Interviewer: The target is a bacterial heavy metal transporter, possibly just one domain of it: MESVTLRVPNISCGHCVKTIQRVVLDEVPGVATVSGDHETKTVTITFDAPATLDAIVATMTEWNYAPDR

The starting minibinder is: SMVVEAKAKEVQSLIQEIRRLKPGLDVEEAEKIRSIKDMTATAMEQVEASGLSEEEKERKERIAIAILDSLIKELKRILN

Folding the sequences together gives this model.
């Protein structure tokens, strides 16, 4: 189980965090949890195989929530 | 996706109503509406993407519907 915290500049409200949660959990197999804080514009994601950080970042980018590198 | 398109049109209709009835929105609410417009456009792009399998289309449609329903609920709260 890996964990990562990503800064996501496009988060502007709590609905953005809910959207990221739905998209990542539904589109990336192997993601276990997604939590976020719209005030700090961060999300924390826990995952195992087959999920990879690259797949998570790619999915978030498709939905206009590209994280900072 | 007729359902996603109908919900996206409802989002646009609600935004127009907010602009008509509430011309003095503060900066935070205006930014929320801009974010809602962007999320709606993205949801439409995802369901209209080419080259998707049927399973991918169904998944993206479910996600888009859930996103749009949440956005409609928020817009109605702003109108209250």
């Amino acid at each position: 189980m890996e964990s990562v915290t990503l800064r996501v500049p496009n988060i502007s409200c709590g609905h953005c965090v809910k959207t990221i949660q739905r998209v990542v959990l539904d589109e990336v197999p192997g993601v276990a949890t997604v939590s976020g804080d719209h005030e700090t514009k961060t999300v924390t994601i826990t995952f195992d195989a087959p999920a990879t950080l690259d797949a998570i970042v790619a999915t978030m980018t498709e939905w206009n929530y590209a994280p900072d590198r | 996706s007729m359902v996603v398109e109908a919900k996206a049109k409802e989002v646009q209709s609600l935004i127009q109503e907010i602009r008509r009835l509430k011309p003095g929105l503060d900066v935070e609410e205006a930014e929320k509406i801009r974010s809602i417009k962007d999320m709606t456009a993205t949801a439409m792009e995802q369901v209209e993407a080419s080259g998707l399998s049927e399973e991918e289309k169904e998944r993206k449609e479910r996600i888009a519907i859930a996103i749009l329903d949440s956005l409609i609920k928020e817009l109605k709260r702003i109108l209250n």

Designer: All structures and binding effects here are computed, not measured.

Interviewer: The first candidate is E74Q. The binder's E74, on helix 3, rests against the target's H15. Is this predicted to improve on the starting design, our baseline?

Designer: No, it is a predicted step backward, with no reliable binding arrangement. Glutamine keeps roughly the same shape, so the negative charge may matter in this design.

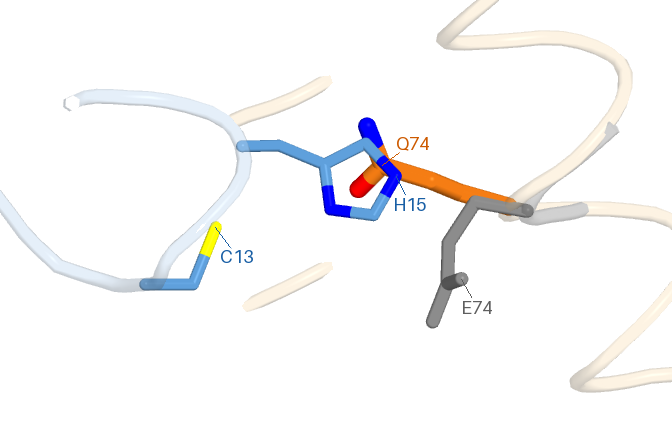
E74Q near the target's C13 and H15, with the old side chain gray, the new one orange and target residues blue. Dashes in these pictures mark polar contacts in a single prediction; only those that persist from model to model count as bonds in the text.

Interviewer: My budget only covers gains. Does I67A qualify? This helix 3 isoleucine packs against the target's T19 and W63.

Designer: It doesn't; predicted binding drops sharply, and the complex becomes uncertain. Alanine is probably too short to fill the space between those residues.

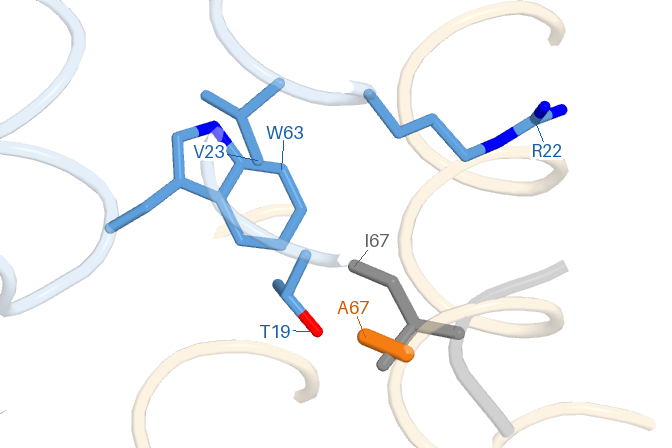
I67A with the target's T19, R22, V23 and W63.

Interviewer: R59Q, also on helix 3, replaces an arginine that forms a salt bridge with the target's E27. Should it keep, gain or lose binding?

Designer: It is likely to lose binding, and the model cannot place it confidently. Neutral glutamine cannot form a salt bridge, which suggests that the charge pairing helps.

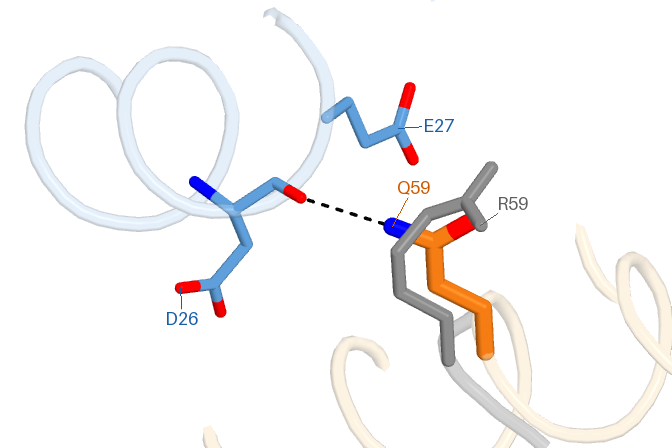
R59Q beside the target's D26 and E27.

Interviewer: On helix 2, the binder's S35 hydrogen-bonds to S12 in a target loop. Is S35L expected to enhance or reduce affinity?

Designer: Neither, by prediction. Leucine lies against the target's N10 instead. The binder adds contacts with the target's V23, W63 and N64, while its E74 leaves H15. Gains and losses may cancel, and the baseline keeps serine.

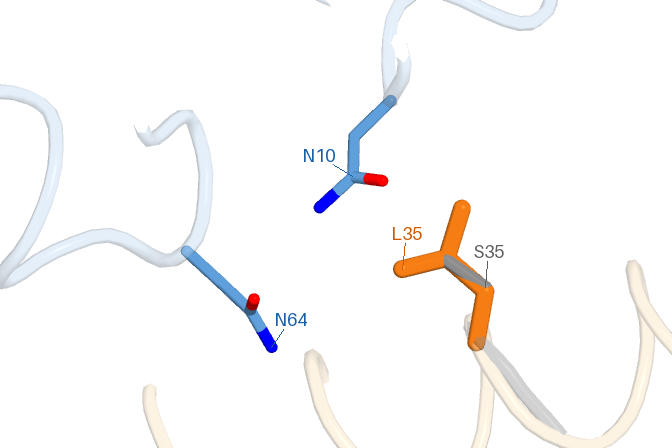
S35L with the target's N10 and N64.

Interviewer: The binder's K60, on helix 3, makes salt bridges to the target's E27 and E62. Would ordering K60H give me a better binder?

Designer: No, a much worse one in the prediction, with no dependable fit. Histidine is shorter and mostly uncharged at neutral pH, so it probably cannot link those glutamates.

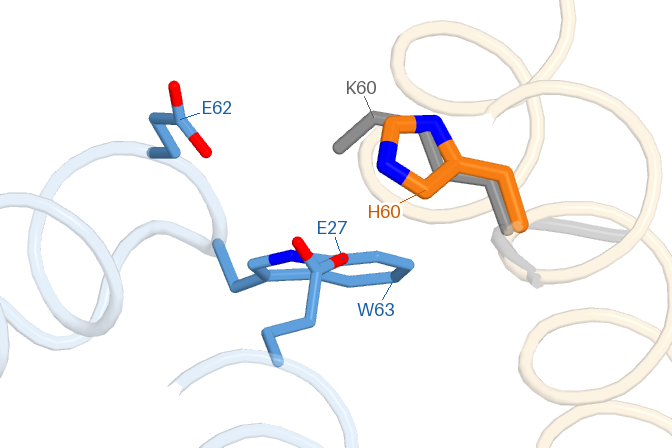
K60H with the target's E27, E62 and W63.

Interviewer: What affinity change is expected for Q46V? This helix 2 glutamine hydrogen-bonds to the backbone of the target's E62 and leans on W63.

Designer: A large predicted increase, making this the new baseline. Valine gives up the hydrogen bond and packs against both E62 and W63. A compact nonpolar group probably suits the tryptophan's surface and costs less to bury than an amide. Elsewhere, the binder's S35 now hydrogen-bonds to the target's H15 and I36 touches it, while E74 leaves H15 and I63 leaves the target's R22.

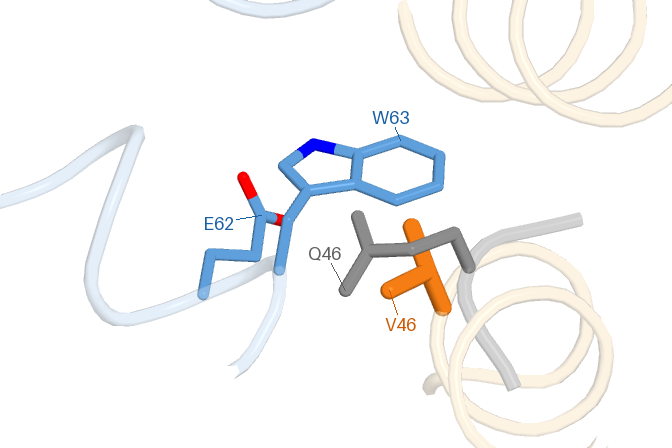
Q46V with the target's E62 and W63.

Interviewer: One helical turn away, the binder's T42 sits against the target's W63 and N64. Is T42S predicted to beat the baseline?

Designer: No, it is a big step backward in the model. Serine only grazes those residues, and the binder's S35 and I36 lose their hold on the target's H15. Threonine's methyl group seems to provide packing that steadies the whole helix against the target.

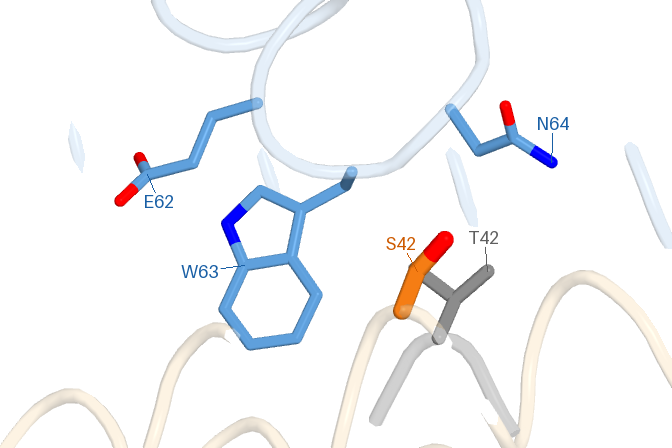
T42S with the target's E62, W63 and N64.

Interviewer: The neighboring A43 makes only a glancing contact with the target's W63. Does A43N earn a place in my budget?

Designer: It doesn't; computed binding falls steeply. Asparagine reaches the target's E62 and W63, but the binder shifts. Its K32 and I36 find the target's S12 and C16, respectively, while E31 loses S12, S35 loses H15 and M39 loses T19. The extra bulk probably pushes helix 2 out of position.

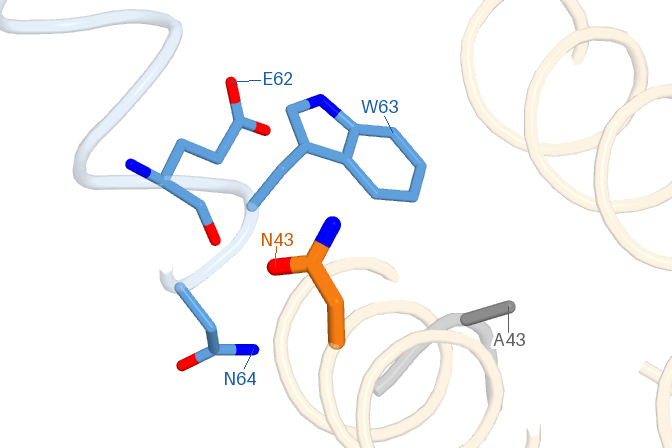
A43N with the target's E62, W63 and N64.

Interviewer: The binder's I63, on helix 3, packs against the target's D26, E27 and W63. Should I63Y keep, gain or lose binding?

Designer: It is likely to lose a great deal, and no convincing complex emerges. A long, rigid ring may not fit where isoleucine nestles between target helices.

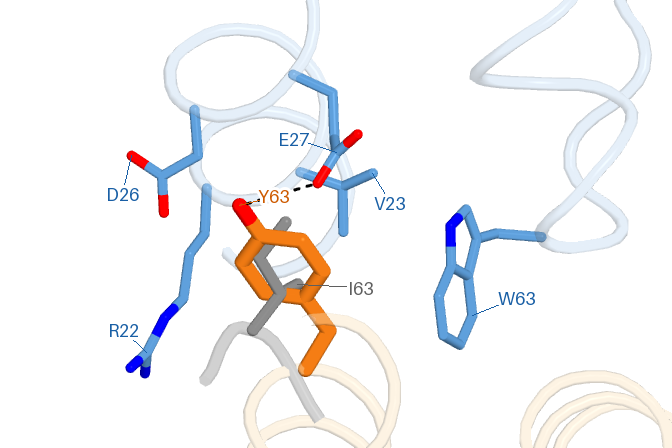
I63Y with the target's R22, V23, D26, E27 and W63.

Interviewer: Back at the binder's A43, just brushing the target's W63, is A43Y expected to enhance or reduce affinity?

Designer: It is expected to reduce it strongly. Tyrosine packs against the target's E62 and W63 and hydrogen-bonds to E62, and the binder's E74 regains H15. Yet its E31, S35 and M39 lose the same contacts as with asparagine. Local gains apparently come at the expense of the fit farther along the helix.

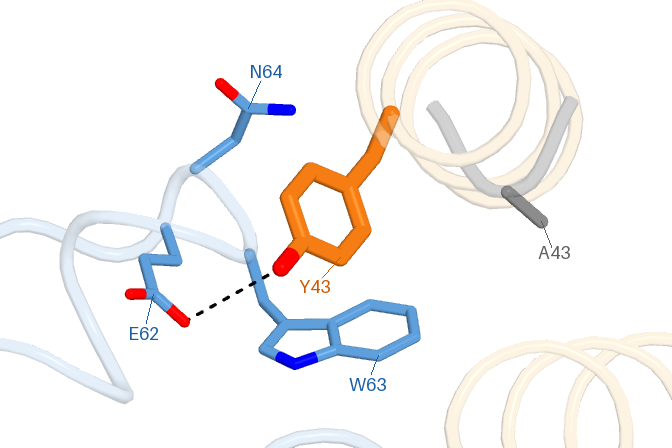
A43Y with the target's E62, W63 and N64.

Interviewer: The binder's E45, on helix 2, has no lasting contact with the target. Would ordering E45R get me a better binder?

Designer: Yes, a better one by prediction, and it becomes the baseline, with V46 retained. Arginine hydrogen-bonds to the backbone of the target's E62, and the binder's M39 gains contact with W63. Arginine's long side chain can donate to a backbone carbonyl, and reversing the charge may also help beside an acidic residue.

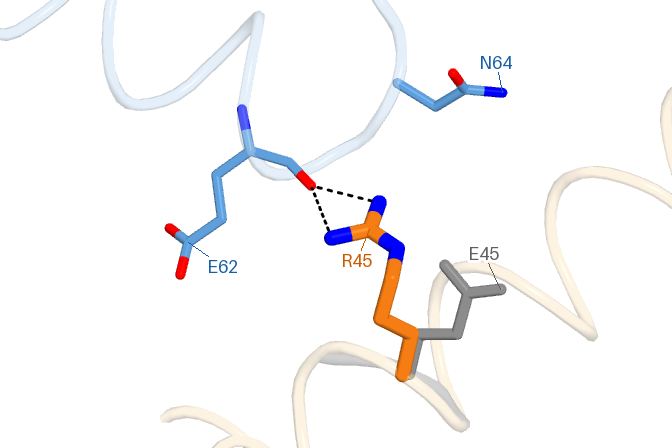
E45R with the target's E62 and N64.

Interviewer: What change in affinity is expected from K60R? The binder's lysine still bridges the target's E27 and E62.

Designer: A predicted decrease. Arginine packs against E62 and keeps that salt bridge, but loses the one to E27. The binder's M39 also trades the target's W63 and Y65 for H15. Positive charge alone seems insufficient; lysine's smaller tip may sit better between the glutamates.

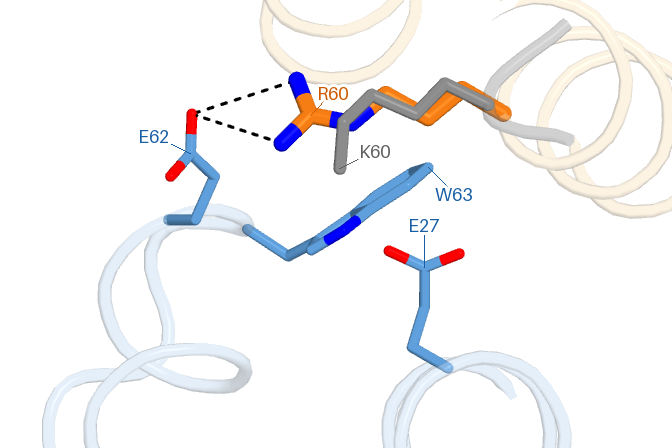
K60R with the target's E27, E62 and W63.

Interviewer: I67W changes the binder's isoleucine that lies against the target's T19 and W63. Is it a predicted improvement?

Designer: No, a major setback in the model. Tryptophan keeps those partners and adds the target's V23 and Y65, but the binder's M39 again exchanges W63 and Y65 for H15. The ring probably crowds its neighbor. Taken with alanine, this suggests a space sized for something like isoleucine.

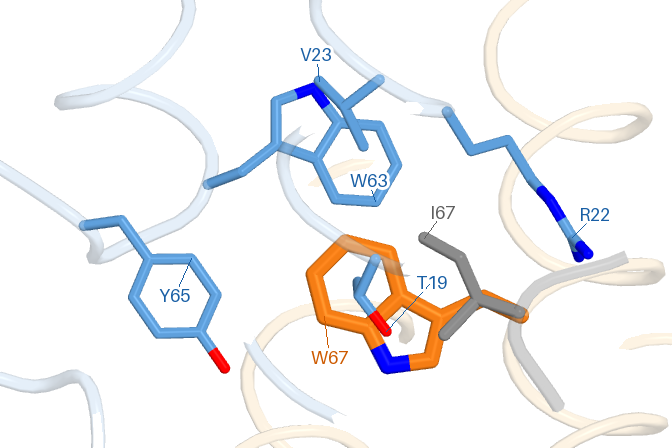
I67W with the target's T19, R22, V23, W63 and Y65.

Interviewer: Does K60Q qualify for the budget? It replaces the binder's lysine paired with the target's E27 and E62.

Designer: It doesn't; predicted binding goes far down, and the placement is unreliable. Histidine and glutamine both cost more than arginine, which suggests that charge matters most here, with shape refining the fit.

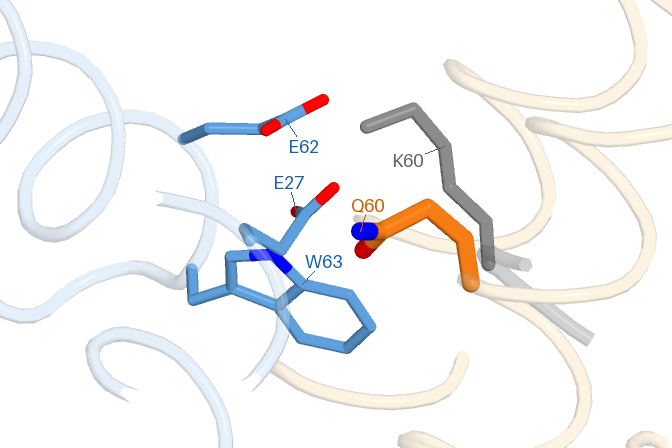
K60Q with the target's E27, E62 and W63.

Interviewer: A43M puts a flexible, nonpolar side chain where the binder's alanine skims the target's W63. Is it likely to keep, gain or lose binding?

Designer: It is predicted to lose heavily. Methionine packs against W63, and the binder's K32 and I36 pick up the target's S12 and C16, respectively. But its E31 loses S12, and M39 loses T19 and W63. Polar, aromatic and flexible replacements all fare badly, so size is the likely problem.

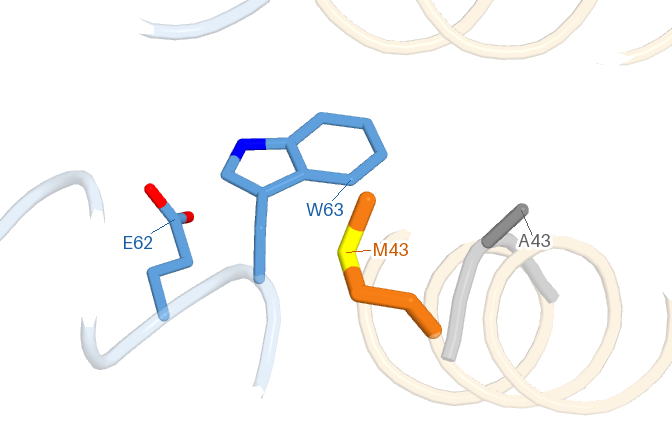
A43M with the target's E62 and W63.

Interviewer: The binder's E31, on helix 2, touches the target's S12. Is E31L expected to be affinity-enhancing or affinity-reducing?

Designer: Strongly reducing, by prediction. Leucine makes no consistent contact with the target. A polar side chain may suit this loop better, but the contacts don't explain so large a drop.

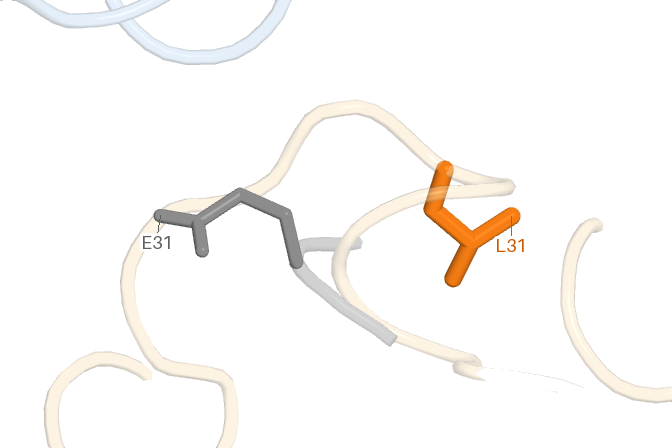
E31L, with no target residue close enough to be drawn.

Interviewer: The binder's M39, on helix 2, packs against the target's T19, W63 and Y65. Would ordering M39E give me a better binder?

Designer: Yes, a better binder in the prediction, so E39 joins R45 and V46 in the baseline. Glutamate lets go of W63, still packs against T19 and Y65, and hydrogen-bonds to H15, T19 and Y65. The binder's I63 also gains the target's V23. The carboxylate probably satisfies an imidazole and hydroxyl groups that methionine could only sit beside.

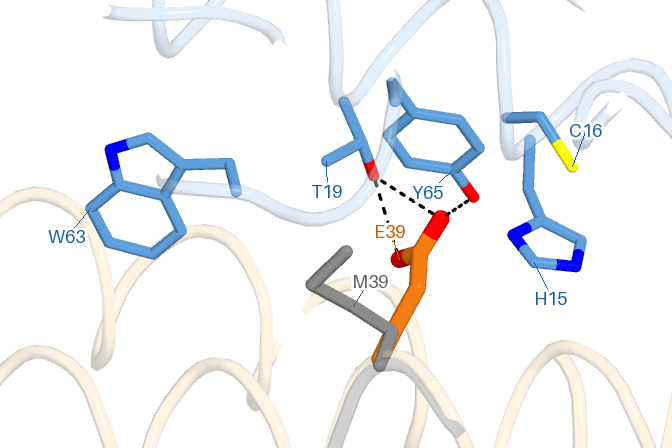
M39E with the target's H15, C16, T19, W63 and Y65.

Interviewer: What is the expected affinity change for I67P? The binder's isoleucine remains against the target's T19 and W63.

Designer: A large predicted decrease, with no trustworthy bound arrangement. Proline offers less reach and lacks the backbone hydrogen that a helix needs, so it probably both weakens the packing and distorts helix 3.

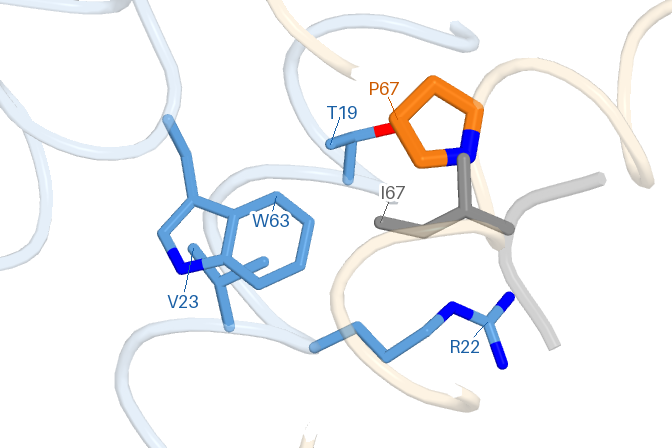
I67P with the target's T19, R22, V23 and W63.

Interviewer: Which design comes out best overall?

Designer: The one carrying M39E, E45R and Q46V. It is predicted to bind far better than the start, with a confidently modelled interface: SMVVEAKAKEVQSLIQEIRRLKPGLDVEEAEKIRSIKDETATAMRVVEASGLSEEEKERKERIAIAILDSLIKELKRILN

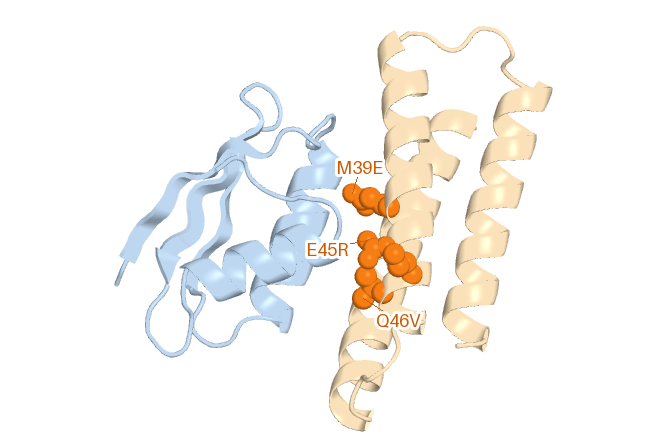
The final complex, with the target pale blue, the binder pale orange and side chains that differ from the start as orange spheres.

Interviewer: What does this target want from a binder?

Designer: The predictions favor snug, modestly sized side chains around the target's W63: threonine at binder position 42, valine at 46, and isoleucine at 63 and 67. Position 43 does best staying as small as alanine.

Around that core, they favor well-placed polar groups. Binder position 39 suits a glutamate that hydrogen-bonds to the target's H15, T19 and Y65. The acidic patch suits arginine at binder position 59 for E27, lysine at 60 for both E27 and E62, and arginine at 45 for the E62 backbone. Near the target's S12, glutamate is preferred to leucine at binder position 31, whereas 35 tolerates leucine in the starting design.

They disfavor trimming the binder's side chains at 42 or 67, enlarging those at 43, 63 or 67, putting proline at 67, and removing the charges at 59, 60 or, in the starting design, 74. Extra contacts at a mutated residue are a poor guide when they cost the binder its fit elsewhere.